# Fitting a helical minibinder to a Streptomyces crystallin-domain protein

The target is a Streptomyces killer toxin-like beta/gamma crystallin domain-containing protein: MTSMKRTTRTATTTIKAVLLTAAAVAGLALTTTPAQAANCSLGGGVYICEYGVTTQNLPNGTTQQFVVGTDSAVWTRWTSTSGSWSGWQSMGGRAASKIYIHDGRFPDGDPWTFWVLYHGSDGYAHENGRKHDGNWTGWRVVDDF

The starting binder has 88 residues: RRLRDMTPEELRERIREKIASYPPERLEFLVETLEFRVAMEQDDEVREVLFEEAPIALDAVEEAYRRIYPAEAEQFRELLESWRRRLQ

This is the structural model for those sequences.
């Protein structure tokens, strides 16, 4: 289960160094944007390049993508079983990081369920859970301690 | 509850209990969250508290990870050392 996560640990360190550098230049935020410098386009939407595209594959062969829009909200789209993409839909939120997916957080290991997370501009981590039926729990603060 | 309302050992035990069943990716995310929280906090007094609490939390996380995944413990320790340096 965690072998990709172990490889991700190395990538996580690199990503944290990049995020920490951006956050560490928060003293420079008085003169610059604290967020991303460039915008990217995908599927008729515009998103923050630095935060990338986060992808989850579902058991029926469909794919769901997540990005951080230029409004800082999380936006998502998905494929049908025929491979056609939905339009982008806002999930709300106010992200200051890339989007993470954690799929080991539901009790029964249901492959349809997973958590979407980001580090918010408020300094807190936020999570939103996809339920088996495709409905979402809603954003809430992650309070790990 | 603030650090001065509880001893370092009380804080460590509370954290240990909370993370006892966390999977590895959640432990790693917790460390990233601590680092991000410290970096984003603008109130100097609150930042000082976070700097005091973060090492306690990192020690608890490393202890839990080493217990659950002893074969990977050295890689995780190296990751935490890198993060500890960046938090200082």
């Amino acid at each position: 289960m965690t072998s990709m996560k172990r490889t991700t640990r190395t990538a996580t360190t690199t990503i944290k160094a990049v995020l920490l550098t951006a956050a560490a230049v928060a003293g420079l935020a008085l003169t610059t944007t604290p967020a991303q410098a460039a915008n990217c386009s995908l599927g008729g939407g515009v998103y923050i390049c630095e935060y990338g595209v986060t992808t989850q594959n579902l058991p029926n062969g469909t794919t769901q993508q997540f990005v951080v829009g230029t409004d800082s909200a999380v936006w998502t789209r998905w494929t049908s079983t025929s491979g056609s993409w939905s339009g982008w839909q806002s999930m709300g939120g106010r992200a200051a990081s890339k989007i993470y997916i954690h799929d080991g957080r539901f009790p029964d290991g249901d492959p349809w369920t997973f958590w979407v997370l980001y580090h918010g501009s408020d300094g807190y981590a936020h999570e939103n859970g996809r339920k088996h039926d495709g409905n979402w729990t809603g954003w809430r603060v992650v309070d790990d301690f | 509850r603030r650090l001065r309302d509880m001893t370092p050992e009380e804080l460590r035990e509370r954290i240990r209990e909370k993370i006892a069943s966390y999977p590895p990716e959640r432990l790693e995310f917790l460390v990233e969250t601590l680092e991000f929280r410290v970096a984003m906090e603008q109130d100097d007094e609150v930042r000082e508290v976070l700097f005091e609490e973060a090492p306690i939390a990192l020690d608890a996380v490393e202890e839990a990870y080493r217990r659950i995944y002893p074969a990977e413990a050295e890689q995780f320790r190296e990751l935490l050392e890198s993060w500890r340096r960046r938090l200082q």

The site combines a strand surface, bearing target Y100, H102, L117, H119, Y124 and A125, with neighboring loops and an acidic tail ending in D143, D144 and F145. Binder helix 2 lies across the strands, while helix 1 meets the tail.

All structures and binding effects described here are computed, not measured. Each mutant is built on, and compared with, the current lead, the best design up to that point.

## Helix 2 and the strand surface

The first mutant is P24H+F29Y+W83D. Binder F29 nestles among target Y100, H102, L117, H119 and A125, whereas P24 and W83 have no stable contacts. Applied to the starting design, the combination is predicted to strongly disfavor binding, and no reliable pose emerges. The added hydroxyl may fit poorly at position 29, although the other replacements could also be responsible.

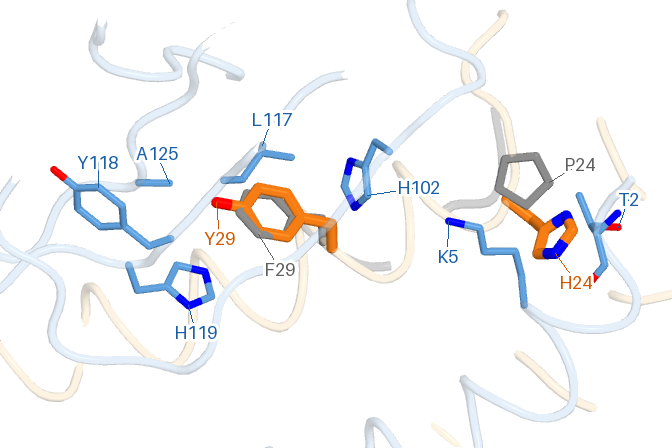
F29Y and P24H overlaid on the earlier pose, with old side chains gray, new ones orange and target residues, including H102, L117 and H119, blue. Each close-up shows one of several predicted models, with close polar atoms joined by dashes; the description keeps to bonds found in a majority of the models.

R37D replaces an arginine that lies against target Y124 and hydrogen-bonds to it. In this mutant, the modelled interaction is weakened, and the binder cannot be placed with confidence. Aspartate is probably too short to do the same job, and it brings negative charge to an acidic site.

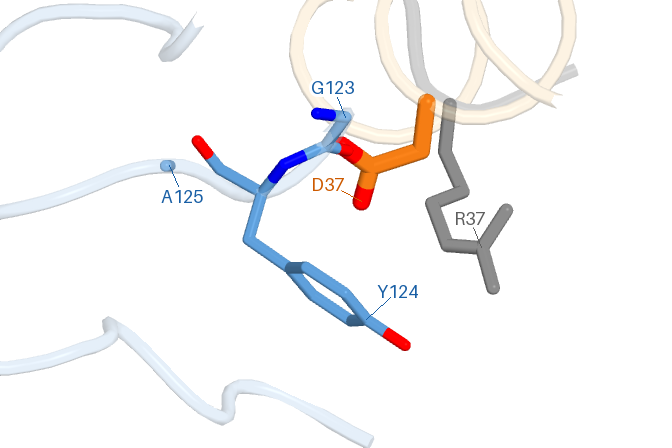
R37D overlaid on the earlier pose, near target G123, Y124 and A125.

E32Q+W83F changes a hydrogen-bond partner of target Y100 and the noncontacting tryptophan. The pair makes predicted binding stronger and is carried forward. Binder Q32 rests against Y100, and a shift lets binder E25 hydrogen-bond to the target D103 backbone. Removing a negative charge may help, but F83, though still off the interface, could contribute.

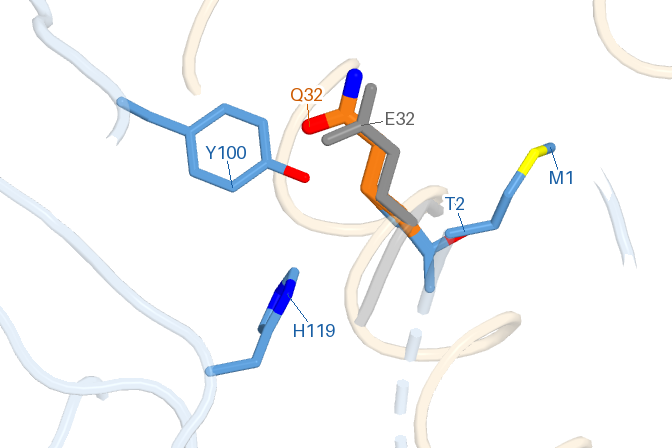
E32Q beside target Y100 and H119.

T33S removes a methyl group from a residue that touches and hydrogen-bonds to target H119. With T33S, computed affinity rises, and this mutant becomes the current lead. Serine keeps the bond, while binder Q32 gains hydrogen bonds to target Y100 and H119. The smaller side chain seems to let the helix settle more favorably.

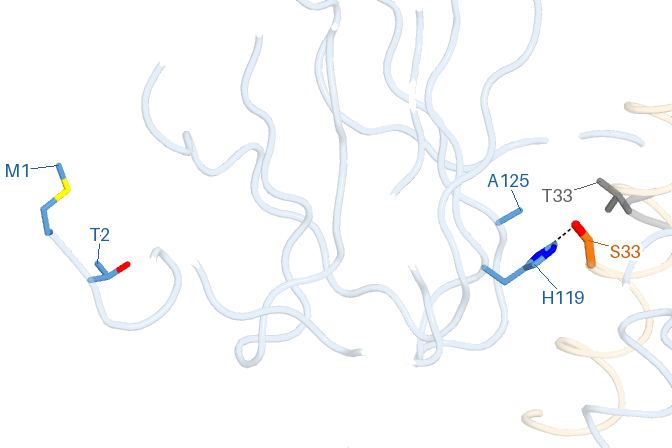
T33S beside target H119 and A125.

## The acidic tail and the strand histidines

K18Y+R86H replaces a noncontacting arginine and a lysine that forms a salt bridge with target D143, bonds to its backbone and touches D144 and F145. Applied to the current lead, the pair strongly disfavors binding in the model. Y18 touches target L20 and F145 instead, and binder I15 loses F145. The missing charge pair is a likely cause, though H86, which grazes target L28, is not tested alone.

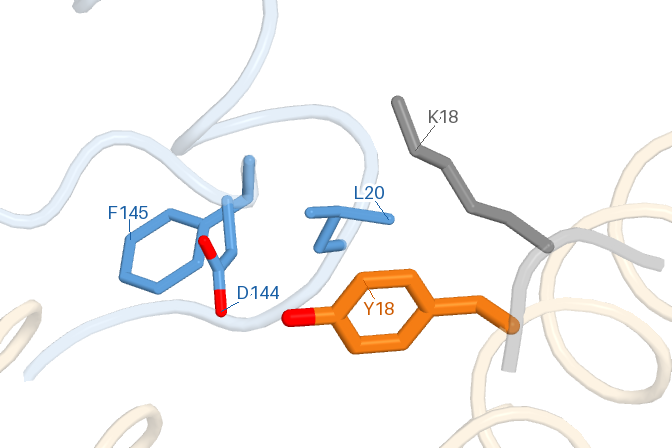
K18Y with target L20, D144 and F145.

S33E+R86E alters the serine bonded to target H119, along with the same noncontacting arginine. In this mutant, the predicted interaction is greatly weakened, leaving no dependable pose. Glutamate may crowd position 33, and both replacements make the binder more negative toward an acidic site.

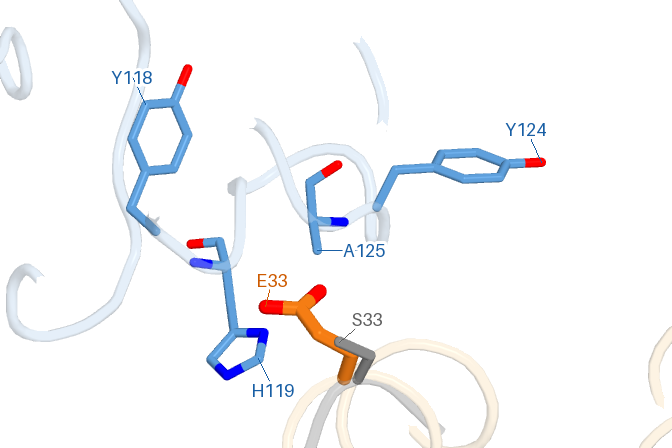
S33E overlaid on the earlier pose, near target H119, Y124 and A125.

Next comes R26N+L79V. Binder R26 pairs with target D144 but sits near the like-charged R105, while L79 brushes target L20. These replacements make computed binding much weaker. N26 hydrogen-bonds to target H102, V79 has no stable partner, and binder K18 loses its salt bridge. A new bridge from binder R14 to target D143 apparently cannot compensate.

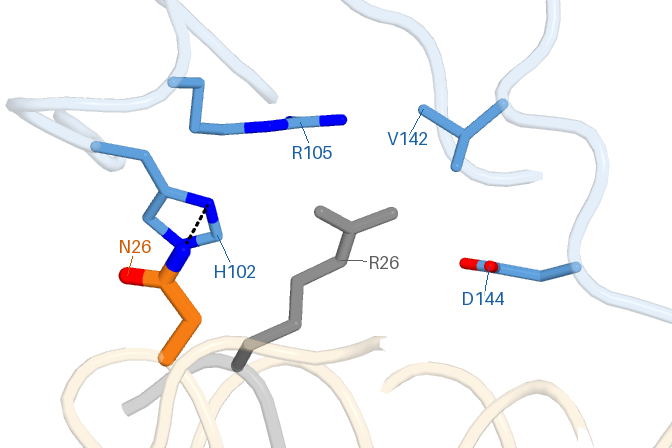
R26N among target H102, R105 and D144.

K18R+S33T+D43N changes the lysine paired with target D143, the serine bonded to target H119 and a noncontacting loop residue. With all three, predicted affinity falls. R18 bonds to the tail backbone but forms no salt bridge. Binder Q32 also loses H119, reversing a gain seen with T33S, so the restored methyl may share the blame.

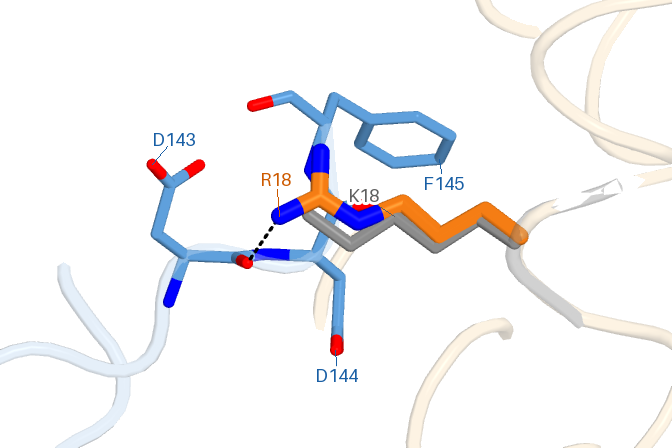
K18R against target D143, D144 and F145.

## The aromatic patch and its flanks

In Q32H+F36R, the old glutamine bonds to target Y100 and H119, and the phenylalanine lies on target A96 and H119. Applied to the current lead, the pair is predicted to be roughly binding-neutral and is not kept. H32 only grazes H119, while R36 touches it and bonds to the A96 backbone. Gains and losses may cancel.

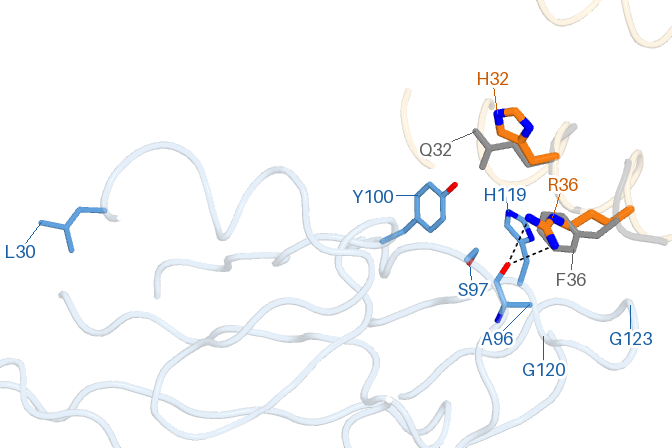
F36R and Q32H near target A96, Y100 and H119.

K18Y+R37S+M40Y replaces the tail-binding lysine, the arginine on target G123 and Y124, and a methionine on G123. In this mutant, the modelled interaction is weakened. The binder adopts a different pose, with Y40 on target Y100, H102, L117 and F145, and Y18 on target L20. Losing two anchors plausibly permits this rearrangement.

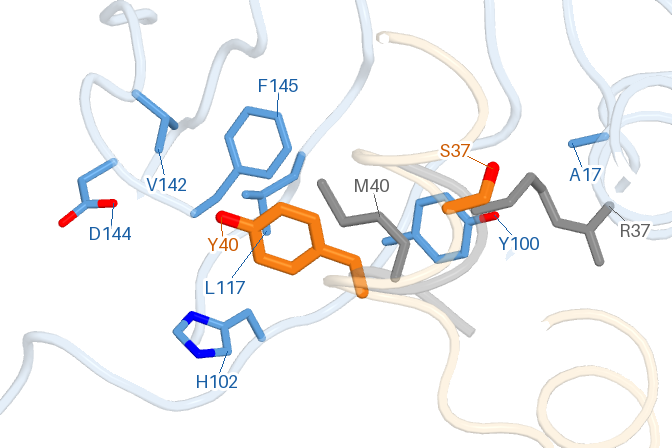
M40Y and R37S with target Y100, H102, L117 and F145.

F29I alone changes the ring seated among target Y100, H102, L117, H119 and A125. It makes predicted binding much weaker, and no trustworthy pose remains. Because isoleucine is also hydrophobic, the patch probably needs the size and flat shape of phenylalanine.

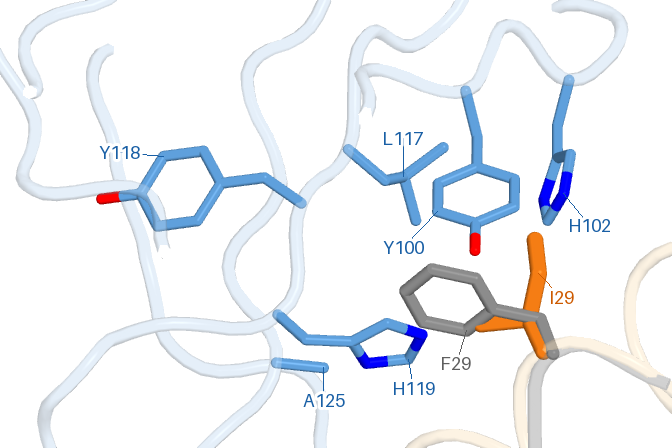
F29I overlaid on the earlier pose, among target Y100, H102, L117 and H119.

K18T+L79V shortens the lysine paired with target D143 and the leucine brushing target L20. With this pair, computed affinity falls sharply. T18 retains only contact with target D144, V79 meets target L19, and binder Q32 loses target H119. The lost charge is a plausible explanation, but L79V appears in two poor mutants and cannot be cleared.

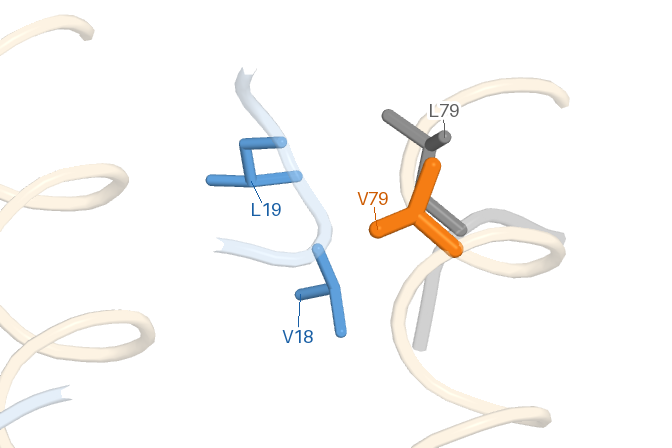
L79V beside target V18 and L19.

F36I+M40F exchanges the ring on target A96 and H119 and the methionine on target G123. Applied to the current lead, it is expected to disfavor binding. I36 touches H119 and G123, F40 finds no lasting partner, and binder K18 loses its salt bridge. Changes at this end of helix 2 thus appear to disturb the hold on the tail.

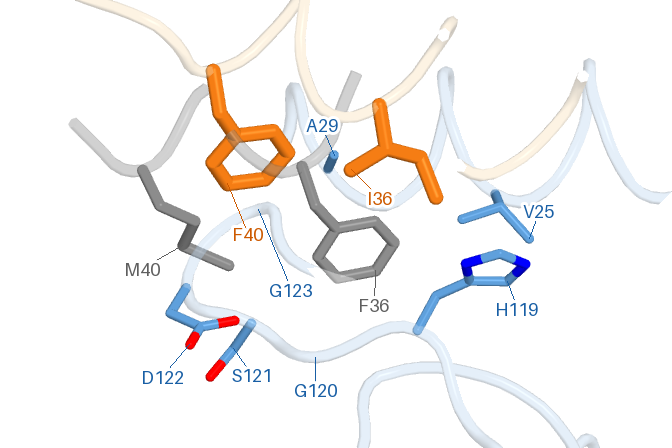
F36I and M40F near target H119, G120, S121 and G123.

## Around target F145 and the loop edges

K18E reverses the charge facing target D143 and D144. In this mutant, the predicted interaction is greatly weakened, with no convincing pose. This replacement isolates position 18, and repulsion between carboxylates is the natural inference.

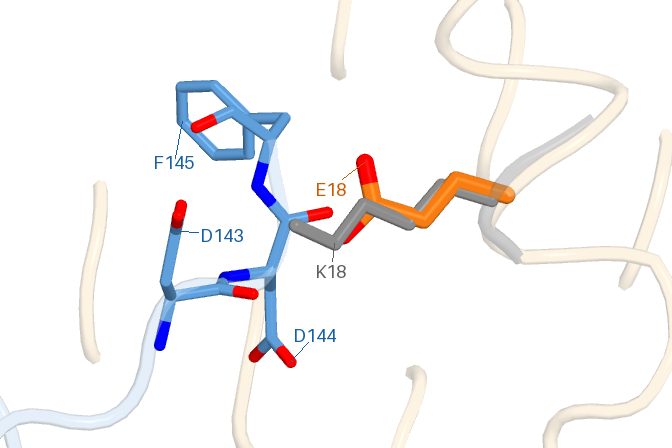
K18E overlaid on the earlier pose, beside target D143, D144 and F145.

V61A trims a helix 3 residue with no stable target contact. It makes modelled binding stronger and joins the current lead. Binder A61 and I19 now both touch target F145, while binder K18 moves its hydrogen bond from the backbone of target D143 to that of D144. The smaller side chain may open room for the terminal ring between the helices.

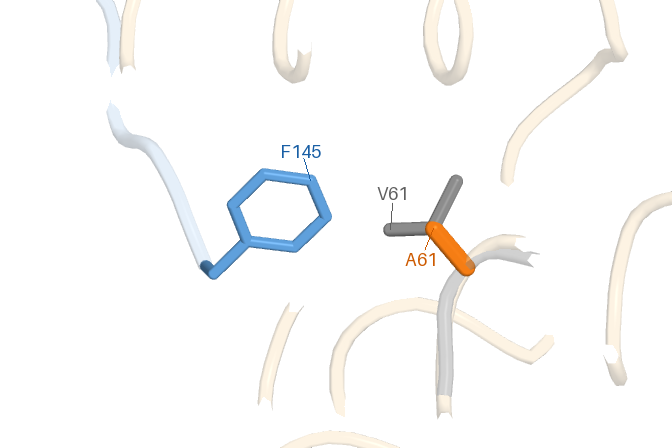
V61A with target F145.

R1M+E35I+M40A changes two noncontacting residues and the methionine now resting on target S121 and G123. With these replacements, predicted affinity rises, and all three are kept. M1 grazes the tail, A40 skims target S121 to G123, and I35 has no stable contact. Binder L3 reaches target F145 as I19 leaves it, and binder R14 takes over the target D143 salt bridge from K18. The rearranged grip may explain the gain, but no single replacement can be credited.

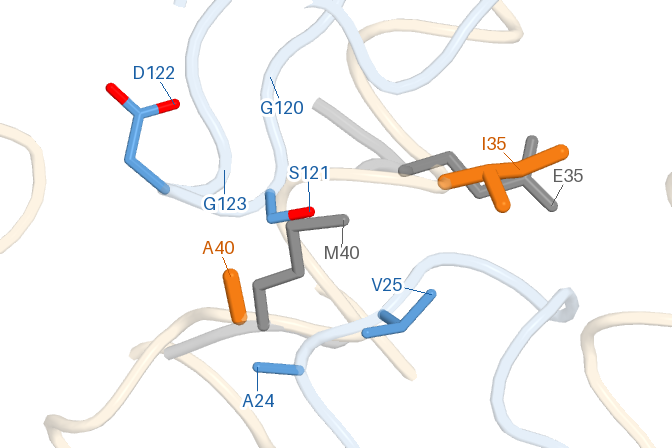
M40A and E35I with target S121, D122 and G123.

R26K+E28L+F36R alters three contacts in this shifted pose. Binder R26 meets target H102 and the D103 backbone, E28 pairs with target K98 and bonds to Y100, and F36 covers target A96, S97, H119 and G120. Applied to the current lead, the set strongly disfavors computed binding. K26 pairs with target E127, L28 moves to target V18, and R36 bonds to the A96 backbone, while binder L3 and R14 lose tail contacts. Since F36R earlier belongs to a neutral pair, suspicion leans toward the other two replacements, without proof.

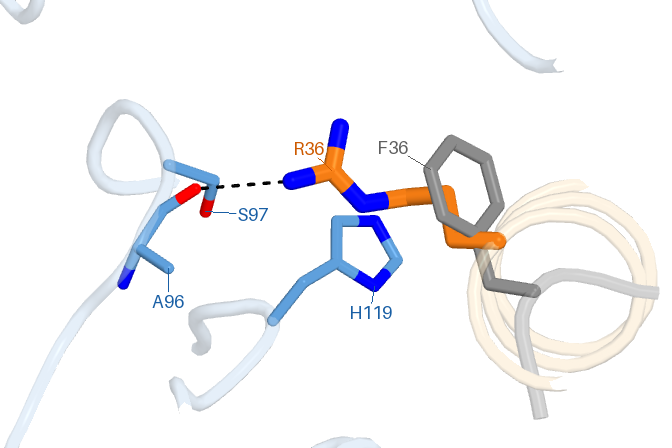
F36R beside target A96, S97 and H119.

## The interface as a whole

The best design carries R1M+E32Q+T33S+E35I+M40A+V61A+W83F. It has a confidently modelled interface and is predicted to bind far better than the starting binder.

Its sequence is: MRLRDMTPEELRERIREKIASYPPERLEFLVQSLIFRVAAEQDDEVREVLFEEAPIALDAAEEAYRRIYPAEAEQFRELLESFRRRLQ

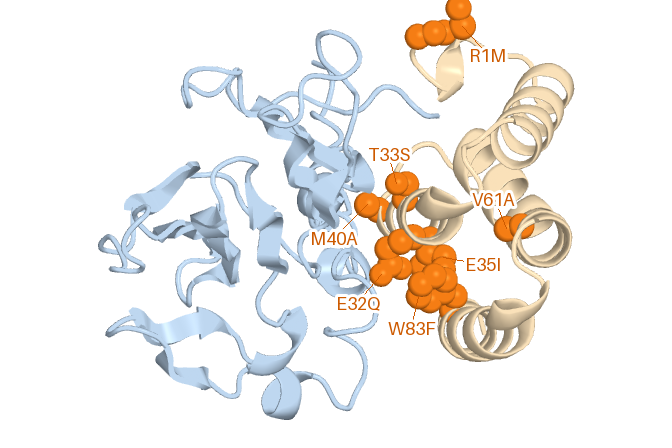
The final complex, with the target pale blue, the binder pale orange and side chains that differ from the start as orange spheres.

On the strands, the predictions favor phenylalanine at binder position 29, seated among target Y100, H102, L117, H119 and A125, and a small hydrogen-bonding serine at position 33 beside H119. Binder R37 holds target Y124. Binder R26, E28, Q32 and F36 line the edges, although their separate contributions are not isolated.

At the tail, the predictions favor positive side chains, with binder R14 pairing with target D143 and binder K18 with target D144. Target F145 is best served by hydrophobic neighbors, here binder L3, I15, L30 and L34, and alanine is preferred to valine at binder position 61.

The predictions argue against acidic residues at binder positions 18 and 37 and against isoleucine at 29. Less directly, they discourage any other tested substitute for K18, glutamate at 33 and bulky aromatics at 40.